The target was the hydrogenase maturation protease from Limimaricola sp.

Target sequence: MAATLAPDALILGIGNTLLQDDGIGVHLARALEAAPGGLRLRVVDGGTVGLSLLNEIETALPLVALDAMEMEAPPGTVCLFTGAAMDRQLLGRKTTAHEVALADLMQAASFAGRLPTRRALLAVQPAQTTWGLAPTADVAAAMPQALQLVLDKVREWRDGA

Starting minibinder sequence: RLLRIEFSDEDDGVISYVNEAKIPSISELVDLFAQLWVRASGEDDEDLRRRAERARVRVERVR

Backbone model:
Amino acid sequence: MAATLAPDALILGIGNTLLQDDGIGVHLARALEAAPGGLRLRVVDGGTVGLSLLNEIETALPLVALDAMEMEAPPGTVCLFTGAAMDRQLLGRKTTAHEVALADLMQAASFAGRLPTRRALLAVQPAQTTWGLAPTADVAAAMPQALQLVLDKVREWRDGA
Amino acid sequence: RLLRIEFSDEDDGVISYVNEAKIPSISELVDLFAQLWVRASGEDDEDLRRRAERARVRVERVR
């Protein structure tokens, strides 16, 4: 009896790392992959949004999507939208193609009855999204708390059974 | 220092961390609360403040 243990969560890092803060979701995903805090995380670079990402979502693993999002909040503000709050956020005004694509994929999964019941969106308010390989100072300073918030939520889901 | 703002209502929730230095006034903090509540609830209710008062809202300084 040899079996791969199921992941505790699917982590989707979304955004373009060539555009400063727009890449924060991918930077966070990479950091979680490197330091998963005792959790089994399946980490996916969702910057290439397509049918393969839908297949990942339809596994119905607990899901955390990580993305930069214009929320009209101070730069570096971190928000974790859990459950229906995530759904409502994705149905609202969207400013990037990858936000539109994620919303469409989540709706497709929901129509198929495969939407993860445990799901969250971790959003970071960007300061700048022009050319650059690194987050701005305000967004970079937000990373430790953003990472801890994700780890705490996944741990809560794992332990709440 | 970070301020932690949490709304929870049934299965929904928003947890937010905001740099205290980026909140220049109480009025702007209230505006941020209202904005986060709308995002969490999905309602642009005219009585937003009353709804926010009924939700579980916590503000605490993270050290």
């Amino acid at each position: 009896m040899a079996a791969t243990l199921a992941p505790d969560a699917l982590i989707l890092g979304i955004g373009n790392t060539l555009l400063q803060d727009d890449g924060i979701g991918v930077h966070l995903a990479r950091a979680l992959e490197a330091a998963p805090g005792g959790l089994r995380l399946r980490v996916v670079d969702g910057g290439t949004v397509g049918l393969s990402l839908l297949n990942e979502i339809e596994t119905a693993l607990p899901l955390v999507a990580l993305d930069a999002m214009e929320m009209e909040a101070p730069p570096g503000t971190v928000c974790l939208f859990t459950g229906a709050a995530m759904d409502r956020q994705l149905l609202g005004r969207k400013t990037t193609a990858h936000e539109v694509a994620l919303a469409d994929l989540m709706q497709a999964a929901s129509f198929a009855g495969r939407l993860p019941t445990r799901r969250a969106l971790l959003a970071v308010q960007p300061a700048q999204t022009t050319w650059g390989l690194a987050p701005t100072a305000d967004v970079a300073a937000a990373m430790p708390q953003a990472l801890q918030l994700v780890l705490d939520k996944v741990r809560e889901w794992r332990d709440g059974a | 220092r970070l301020l932690r703002i949490e709304f929870s209502d049934e299965d929904d929730g928003v947890i937010s961390y905001v740099n205290e230095a980026k909140i220049p006034s109480i009025s702007e903090l209230v505006d941020l609360f209202a904005q986060l509540w709308v995002r969490a609830s999905g309602e642009d209710d005219e009585d937003l403040r009353r709804r926010a008062e009924r939700a579980r809202v916590r503000v605490e300084r993270v050290r």

All structures and binding effects described here were predicted by computation, and none was measured experimentally.

Round 1 introduced p.Ser16Arg, p.Val18Ile and p.Leu36Pro into the binder. Ser16 had hydrogen-bonded to the backbone of target Val78, while Val18 grazed target Pro74 and Thr77, and Leu36 grazed target Cys79. The variant was predicted to bind far less avidly than the parent sequence, meaning the best design so far, here the starting one. No reliable complex emerged. Proline may have disrupted the binder's first helix, although its effect was not isolated.

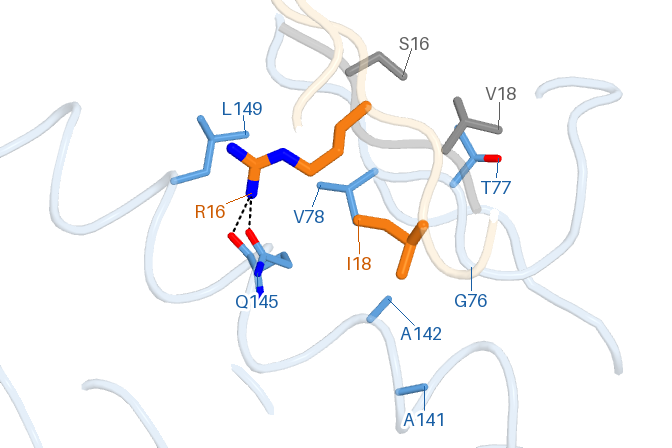
Binder p.Ser16Arg and p.Val18Ile near target Thr77 and Val78, with old side chains in gray, new ones in orange and target residues in blue. Only one of the repeated predictions is pictured each time, with dashes for its possible hydrogen bonds; a bond that most other predictions lack is treated as absent in the text.

Round 2 combined p.Arg39Ile, p.Ser41Glu and p.Gly42Lys in one binder loop. Arg39 had rested against target Met71, the backbone of Ser41 had hydrogen-bonded to target Arg88, and Gly42 had brushed that same arginine. All told, the variant was expected to bind more weakly. Its placement was uncertain, but replacing glycine could have restricted the loop's shape.

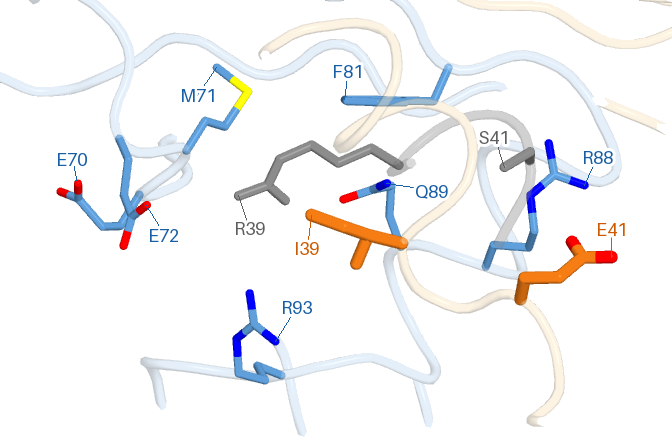
Binder p.Arg39Ile and p.Ser41Glu with target Met71, Arg88 and Gln89.

Round 3 tested p.Gly13Tyr, p.Val18Glu and p.Arg39Ala. Gly13, in the binder's second strand, had formed a backbone hydrogen bond with the backbone of target Thr82; Val18 had lain near target Pro74 and Thr77, and Arg39 against target Met71. The prediction was a large regression from the parent sequence. No dependable arrangement was found, though a bulky ring at position 13 might have hindered strand pairing.

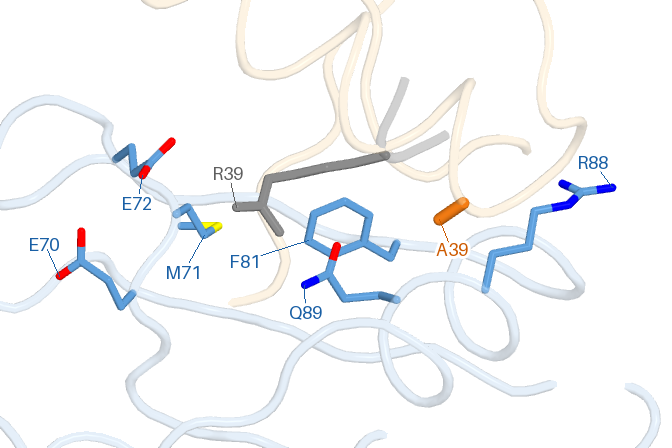
Binder p.Arg39Ala, overlaid on the parent pose, near target Met71 and Phe81.

Round 4 brought together p.Gly13Arg, p.Val14Leu and p.Arg39Phe, at positions that had contacted target Thr82, Phe81 and Met71, respectively. This variant was predicted to bind less tightly than the parent sequence. Without a trustworthy model of the complex, the loss could not be assigned to any one substitution.

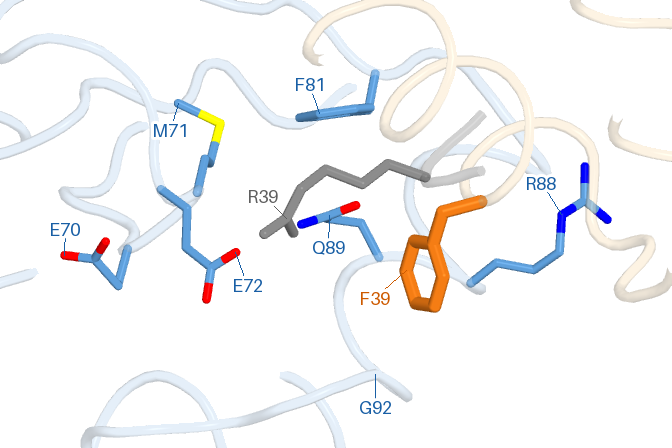
Binder p.Arg39Phe near target Met71, Phe81 and Gln89.

Round 5 comprised p.Asp12Val, p.Ile15Leu and p.Ala40Trp. Asp12 had touched target Ala84, hydrogen-bonded to its backbone and formed a salt bridge with target Arg88. Ile15 had paired with the backbone of target Leu80 and leaned on target Leu149, while Ala40 had skimmed target Ala85 and Arg88. Predicted binding was, in short, much worse. The new contacts were unresolved, but valine could not have supplied the salt bridge, and tryptophan may have been too large.

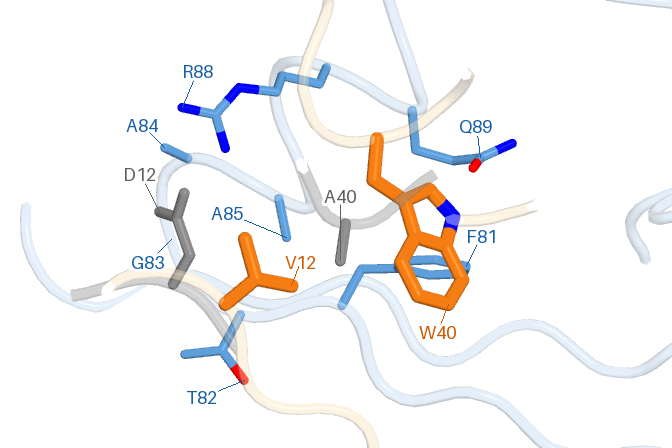
Binder p.Asp12Val and p.Ala40Trp, overlaid on the parent pose, beside target Ala84, Ala85 and Arg88.

Round 6 made p.Gly13Ser, p.Lys22Ser and p.Arg39Ala. Gly13 and Arg39 had met target Thr82 and Met71, and the loop residue Lys22 had lain against target Pro74 while forming a salt bridge with target Asp138. Judged against the parent sequence, the modelled hold was far looser. No convincing complex was obtained; removal of the charge pair was one plausible contributor.

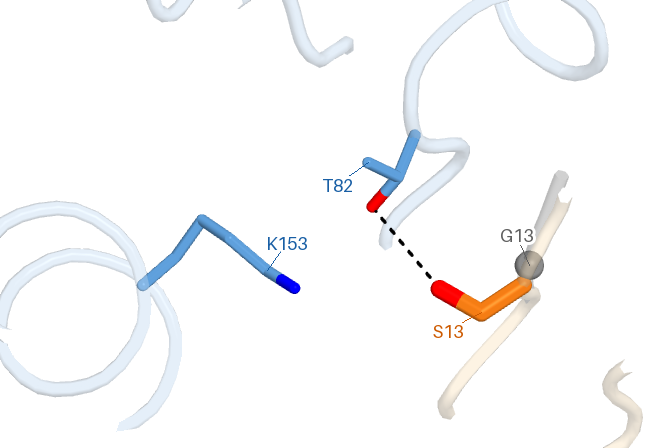
Binder p.Gly13Ser with target Thr82 and Lys153.

Round 7 applied p.Gly13Leu, p.Leu32Val and p.Leu36Tyr. Gly13 had bonded to target Thr82, and in the first helix Leu32 had contacted target Ala73 and Leu36 had just reached target Cys79. The binder was expected to bind far less avidly, and it could not be placed reliably. Every replacement of Gly13 had accompanied a loss, suggesting a preference for glycine, but each had come with other substitutions.

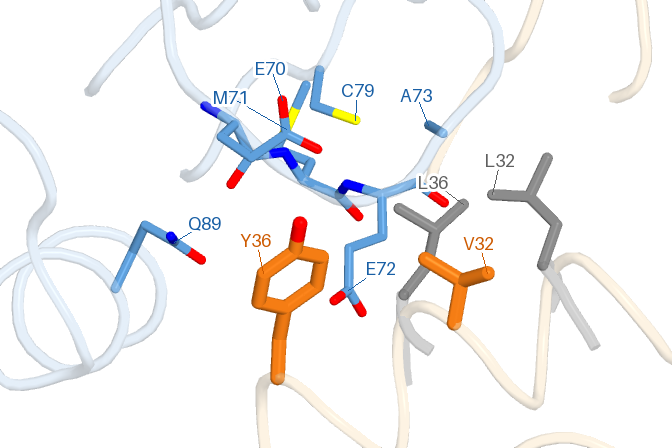
Binder p.Leu36Tyr and p.Leu32Val, overlaid on the parent pose, near target Glu72, Ala73 and Cys79.

Round 8 joined p.Ile15Leu, p.Arg39Phe and p.Val62Ser. Ile15 had engaged target Leu80 and Leu149, Arg39 had touched target Met71, and Val62, near the binder's C-terminus, had grazed target Gln145. Overall, the variant was predicted to bind more weakly. Its pose was too uncertain to explain why.

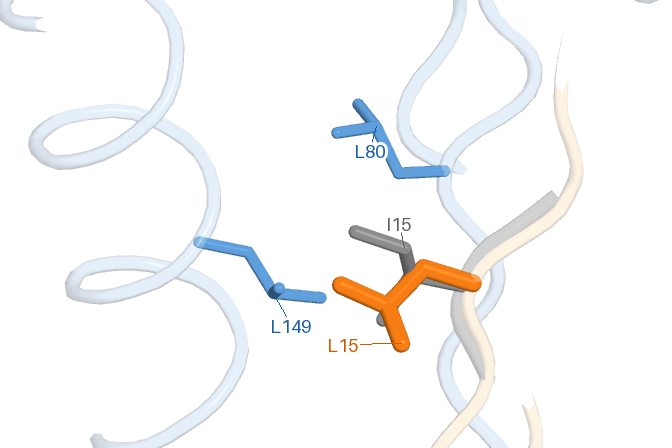
Binder p.Ile15Leu with target Leu80 and Leu149.

Round 9 examined p.Leu36Arg, replacing the helical leucine that had made only slight contact with target Cys79. The prediction was a large improvement on the parent sequence. Arg36 formed a salt bridge with target Glu72. Elsewhere, binder Trp37 settled against target Met71 and Ala73, and binder Asp12 hydrogen-bonded to the backbone of target Ala85. A long, positively charged side chain probably suited this acidic target loop, reaching polar groups that leucine could not engage. This variant became the parent sequence.

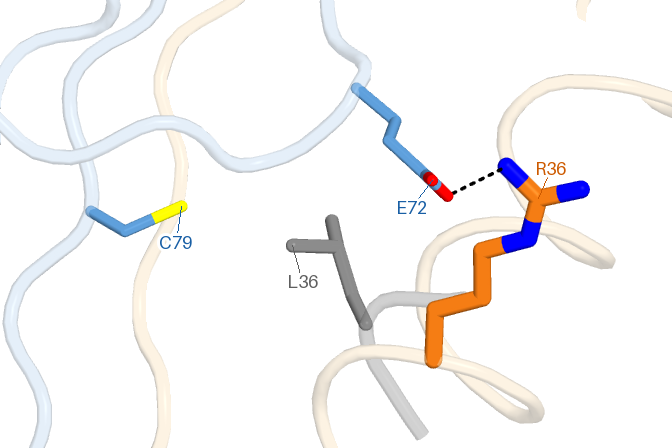
Binder p.Leu36Arg with target Glu72 and Cys79.

Round 10 added p.Asp12Glu, p.Val14Leu and p.Ala52Arg. Asp12 had touched target Ala84, bonded to the backbone of target Ala85 and paired with target Arg88. Val14 had rested on target Phe81, whereas Ala52, in the second helix, had no persistent target contact. The variant was predicted to bind more tightly, and all three substitutions were carried forward. Glu12 and Leu14 kept their predecessors' partners, and Arg52 remained uninvolved. Binder Arg36 exchanged its salt bridge for a hydrogen bond to the backbone of target Glu70. Binder Leu32 and Phe33 gained contact with target Glu72 and Cys79, respectively, while binder Trp37 left target Met71 and Ala73. The longer side chains at positions 12 and 14 may have reseated the binder, but no single substitution could be credited.

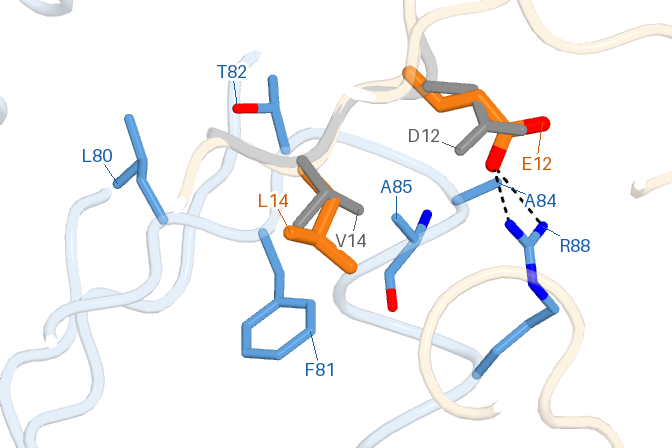
Binder p.Asp12Glu and p.Val14Leu with target Phe81, Ala84, Ala85 and Arg88.

Round 11 tested p.Leu14Phe, where the leucine had lain against target Phe81. The computed result was, simply put, much worse. Phe14 touched both target Cys79 and Phe81, and binder Phe33 reached target Ala73. However, binder Arg36, Trp37 and Arg39 lost interactions with target Glu70, Ala85 and Arg88, respectively. A site that accommodated valine and leucine was probably too tight for an aromatic ring, which may have displaced the neighbouring helix.

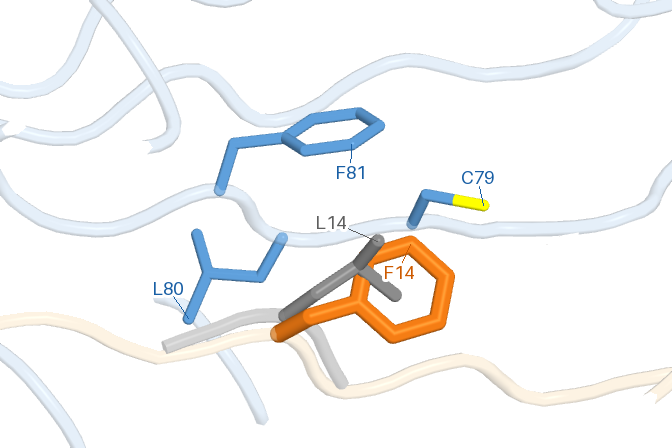
Binder p.Leu14Phe with target Cys79 and Phe81.

Round 12 made p.Arg36Lys. The arginine had hydrogen-bonded to the backbone of target Glu70, touched target Met71, and bonded to target Gln89 through both backbone and side chain. The predicted hold was neither appreciably firmer nor looser, and the parent sequence was retained. Lys36 bonded to the backbone of target Met71, lay against target Met71 and Phe81, and kept its own backbone bond to target Gln89, although binder Arg39 lost a bond to the backbone of target Arg93. Either basic residue apparently provided what mattered, a long nonpolar stem ending in a charged hydrogen-bond donor.

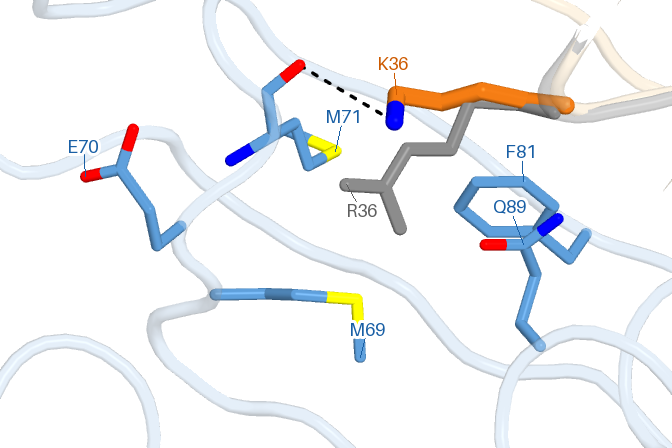
Binder p.Arg36Lys with target Glu70, Met71, Phe81 and Gln89.

Round 13 introduced p.Tyr17Ser. The tyrosine had paired with the backbone of target Val78 and laid its ring against Gln145 and Leu149 of a target helix. The binder was expected to bind far less avidly than the parent sequence. Ser17 preserved the backbone bond but lost the helix contacts. Binder Leu32 and Arg39 also lost interactions, despite small gains around binder Glu12 and Gly13. Strand pairing alone was evidently insufficient here, probably because the ring buried surface that serine could not cover.

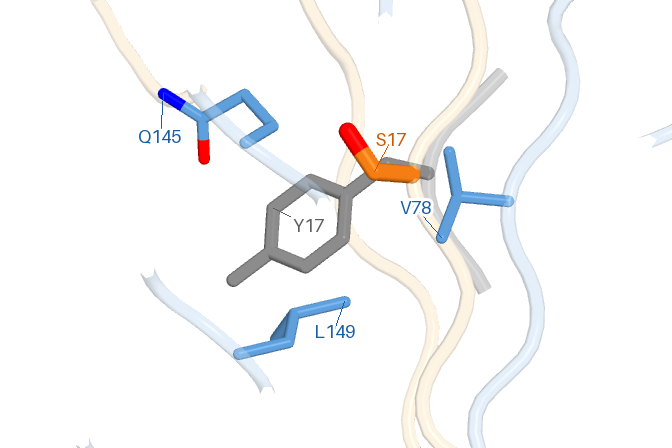
Binder p.Tyr17Ser with target Val78, Gln145 and Leu149.

Round 14 examined p.Asp11Tyr, at a loop position that had only skimmed target Thr82 and Gly83. On balance, the variant was predicted to bind much more weakly. Tyr11 merely brushed target Ala85. Some nonpolar contacts appeared elsewhere, but binder Glu12, Gly13 and Arg36 lost hydrogen bonds to target Ala85, Thr82 and Gln89, respectively. The effect was probably indirect, with the altered loop disturbing the start of the pairing strand.

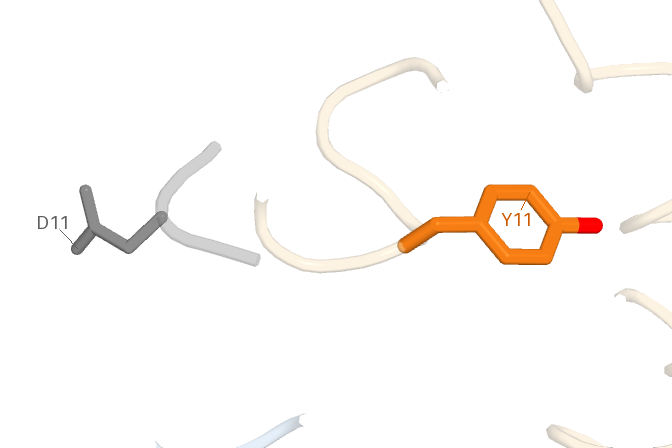
Binder p.Asp11Tyr, with the parent overlaid on the new pose and no target residue near enough to be drawn.

Round 15 combined p.Tyr17Ser, p.Lys22Ile and p.Arg39Asp. Tyr17 had engaged target Val78, Gln145 and Leu149, and Lys22 target Pro74 and Asp138. Arg39 by then touched target Gln89 and hydrogen-bonded with target Arg88 and Arg93. A large regression was predicted, with no credible bound arrangement. Serine at position 17 had been costly on its own, so any further penalty from losing the two basic residues could not be separated.

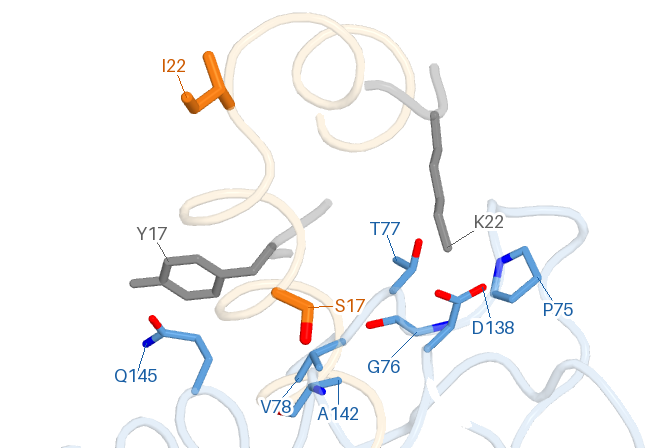
Binder p.Tyr17Ser and p.Lys22Ile, overlaid on the parent pose, near target Val78, Asp138 and Gln145.

Round 16 tested p.Ile15Tyr, replacing the residue that had paired with target Leu80 and leaned on target Leu149. The variant was predicted to bind about as tightly as the parent sequence and was not adopted. Tyr15 kept the backbone bond and lay against target Leu80 and Thr82 instead of Leu149, while binder Gly13 gained a bond to target Thr82. One patch of contact seemingly compensated for another. This tolerance also cautioned against blaming p.Ile15Leu for the losses in rounds 5 and 8.

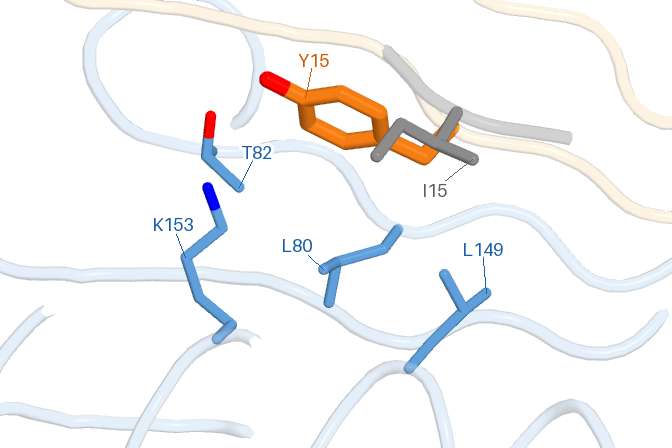
Binder p.Ile15Tyr with target Leu80, Thr82 and Leu149.

Round 17 comprised p.Ser16Ala, p.Lys22Arg and p.Ser27Pro. Ser16 had bonded to the backbone of target Val78, Lys22 had engaged target Pro74 and Asp138, and Ser27, in the first helix, had no lasting target contact. Predicted binding was, in a word, better, and this variant became the parent sequence. Ala16 and binder Leu14 now both touched target Cys79, Arg22 retained the lysine's interactions, and Pro27 stayed clear of the target. Closer nonpolar packing around the cysteine may have helped, as might proline stiffening the start of the helix, but the contributions were not separated.

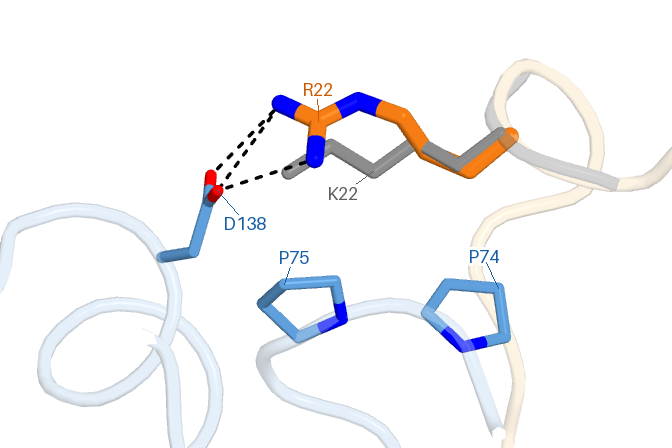
Binder p.Lys22Arg with target Pro74 and Asp138.

Round 18 made p.Val18Ile, p.Phe33Tyr and p.Arg51Glu. Val18 had rested on target Pro74 and Phe33 on target Cys79, while Arg51 had lain against target Arg88 despite their like charges. Relative to the parent sequence, the modelled hold was far looser, and the substitutions were discarded. Ile18 kept its contact, but Tyr33 only grazed target Ala73, Thr77 and Cys79, and Glu51 formed no steady interaction despite its complementary charge. Binder Ala16 and Leu32 lost contact with target Cys79 and Ala73, and binder Arg36 shifted its hydrogen bond from target Glu70 to Met71. The added hydroxyl at position 33 may have unsettled this nonpolar patch, although it was not tested alone.

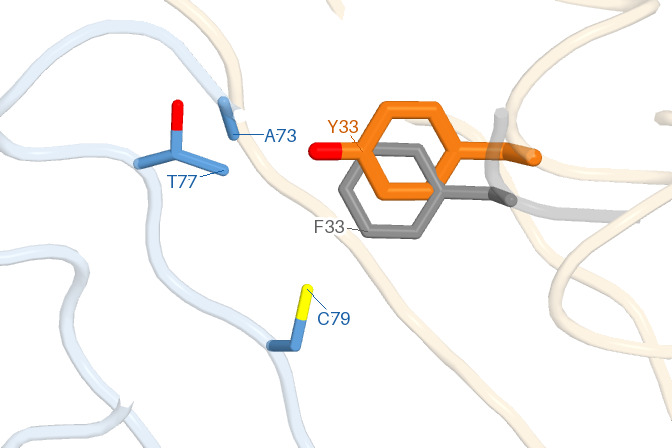
Binder p.Phe33Tyr with target Ala73, Thr77 and Cys79.

The best design overall came from round 17 and carried p.Asp12Glu, p.Val14Leu, p.Ser16Ala, p.Lys22Arg, p.Ser27Pro, p.Leu36Arg and p.Ala52Arg. It was predicted to bind far better than the starting design, with a confidently modelled interface.

Final sequence: RLLRIEFSDEDEGLIAYVNEARIPSIPELVDLFAQRWVRASGEDDEDLRRRRERARVRVERVR

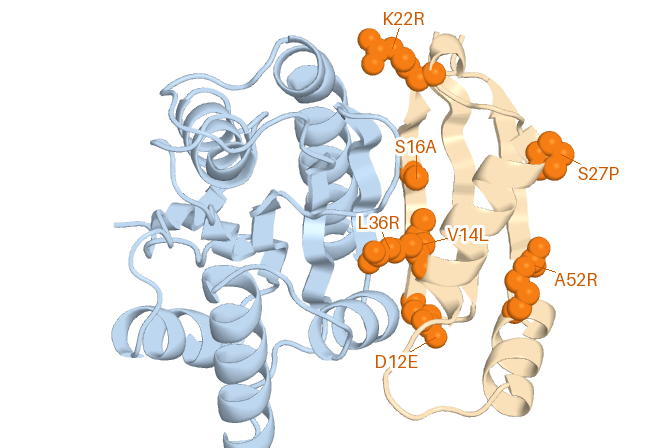
The final complex, with the target in pale blue, the binder in pale orange and side chains differing from the start as orange spheres.

The predictions favored a binder that extended the target's sheet, pairing positions 13, 15 and 17 with the backbone of target Thr82, Leu80 and Val78. Glycine was retained at position 13, isoleucine or tyrosine served at 15, and tyrosine at 17 covered target Gln145 and Leu149. Around target Cys79 and Phe81, the preferred binder side chains were nonpolar and closely fitted: leucine at 14, alanine at 16 and phenylalanine at 33, though the last two were not tested individually. The clearest gain came from a long basic residue at binder position 36, facing the target loop from Glu70 to Glu72, where arginine and lysine were comparable. At the flanks, the favored designs kept an acidic residue at binder position 12 for target Arg88 and a basic one at 22 for target Asp138.

The predictions argued most directly against phenylalanine at binder position 14, serine at 17 and tyrosine at 11. Evidence from combined substitutions also advised caution in replacing binder Gly13, placing proline within the contacting helix at 36, or removing the flanking charges.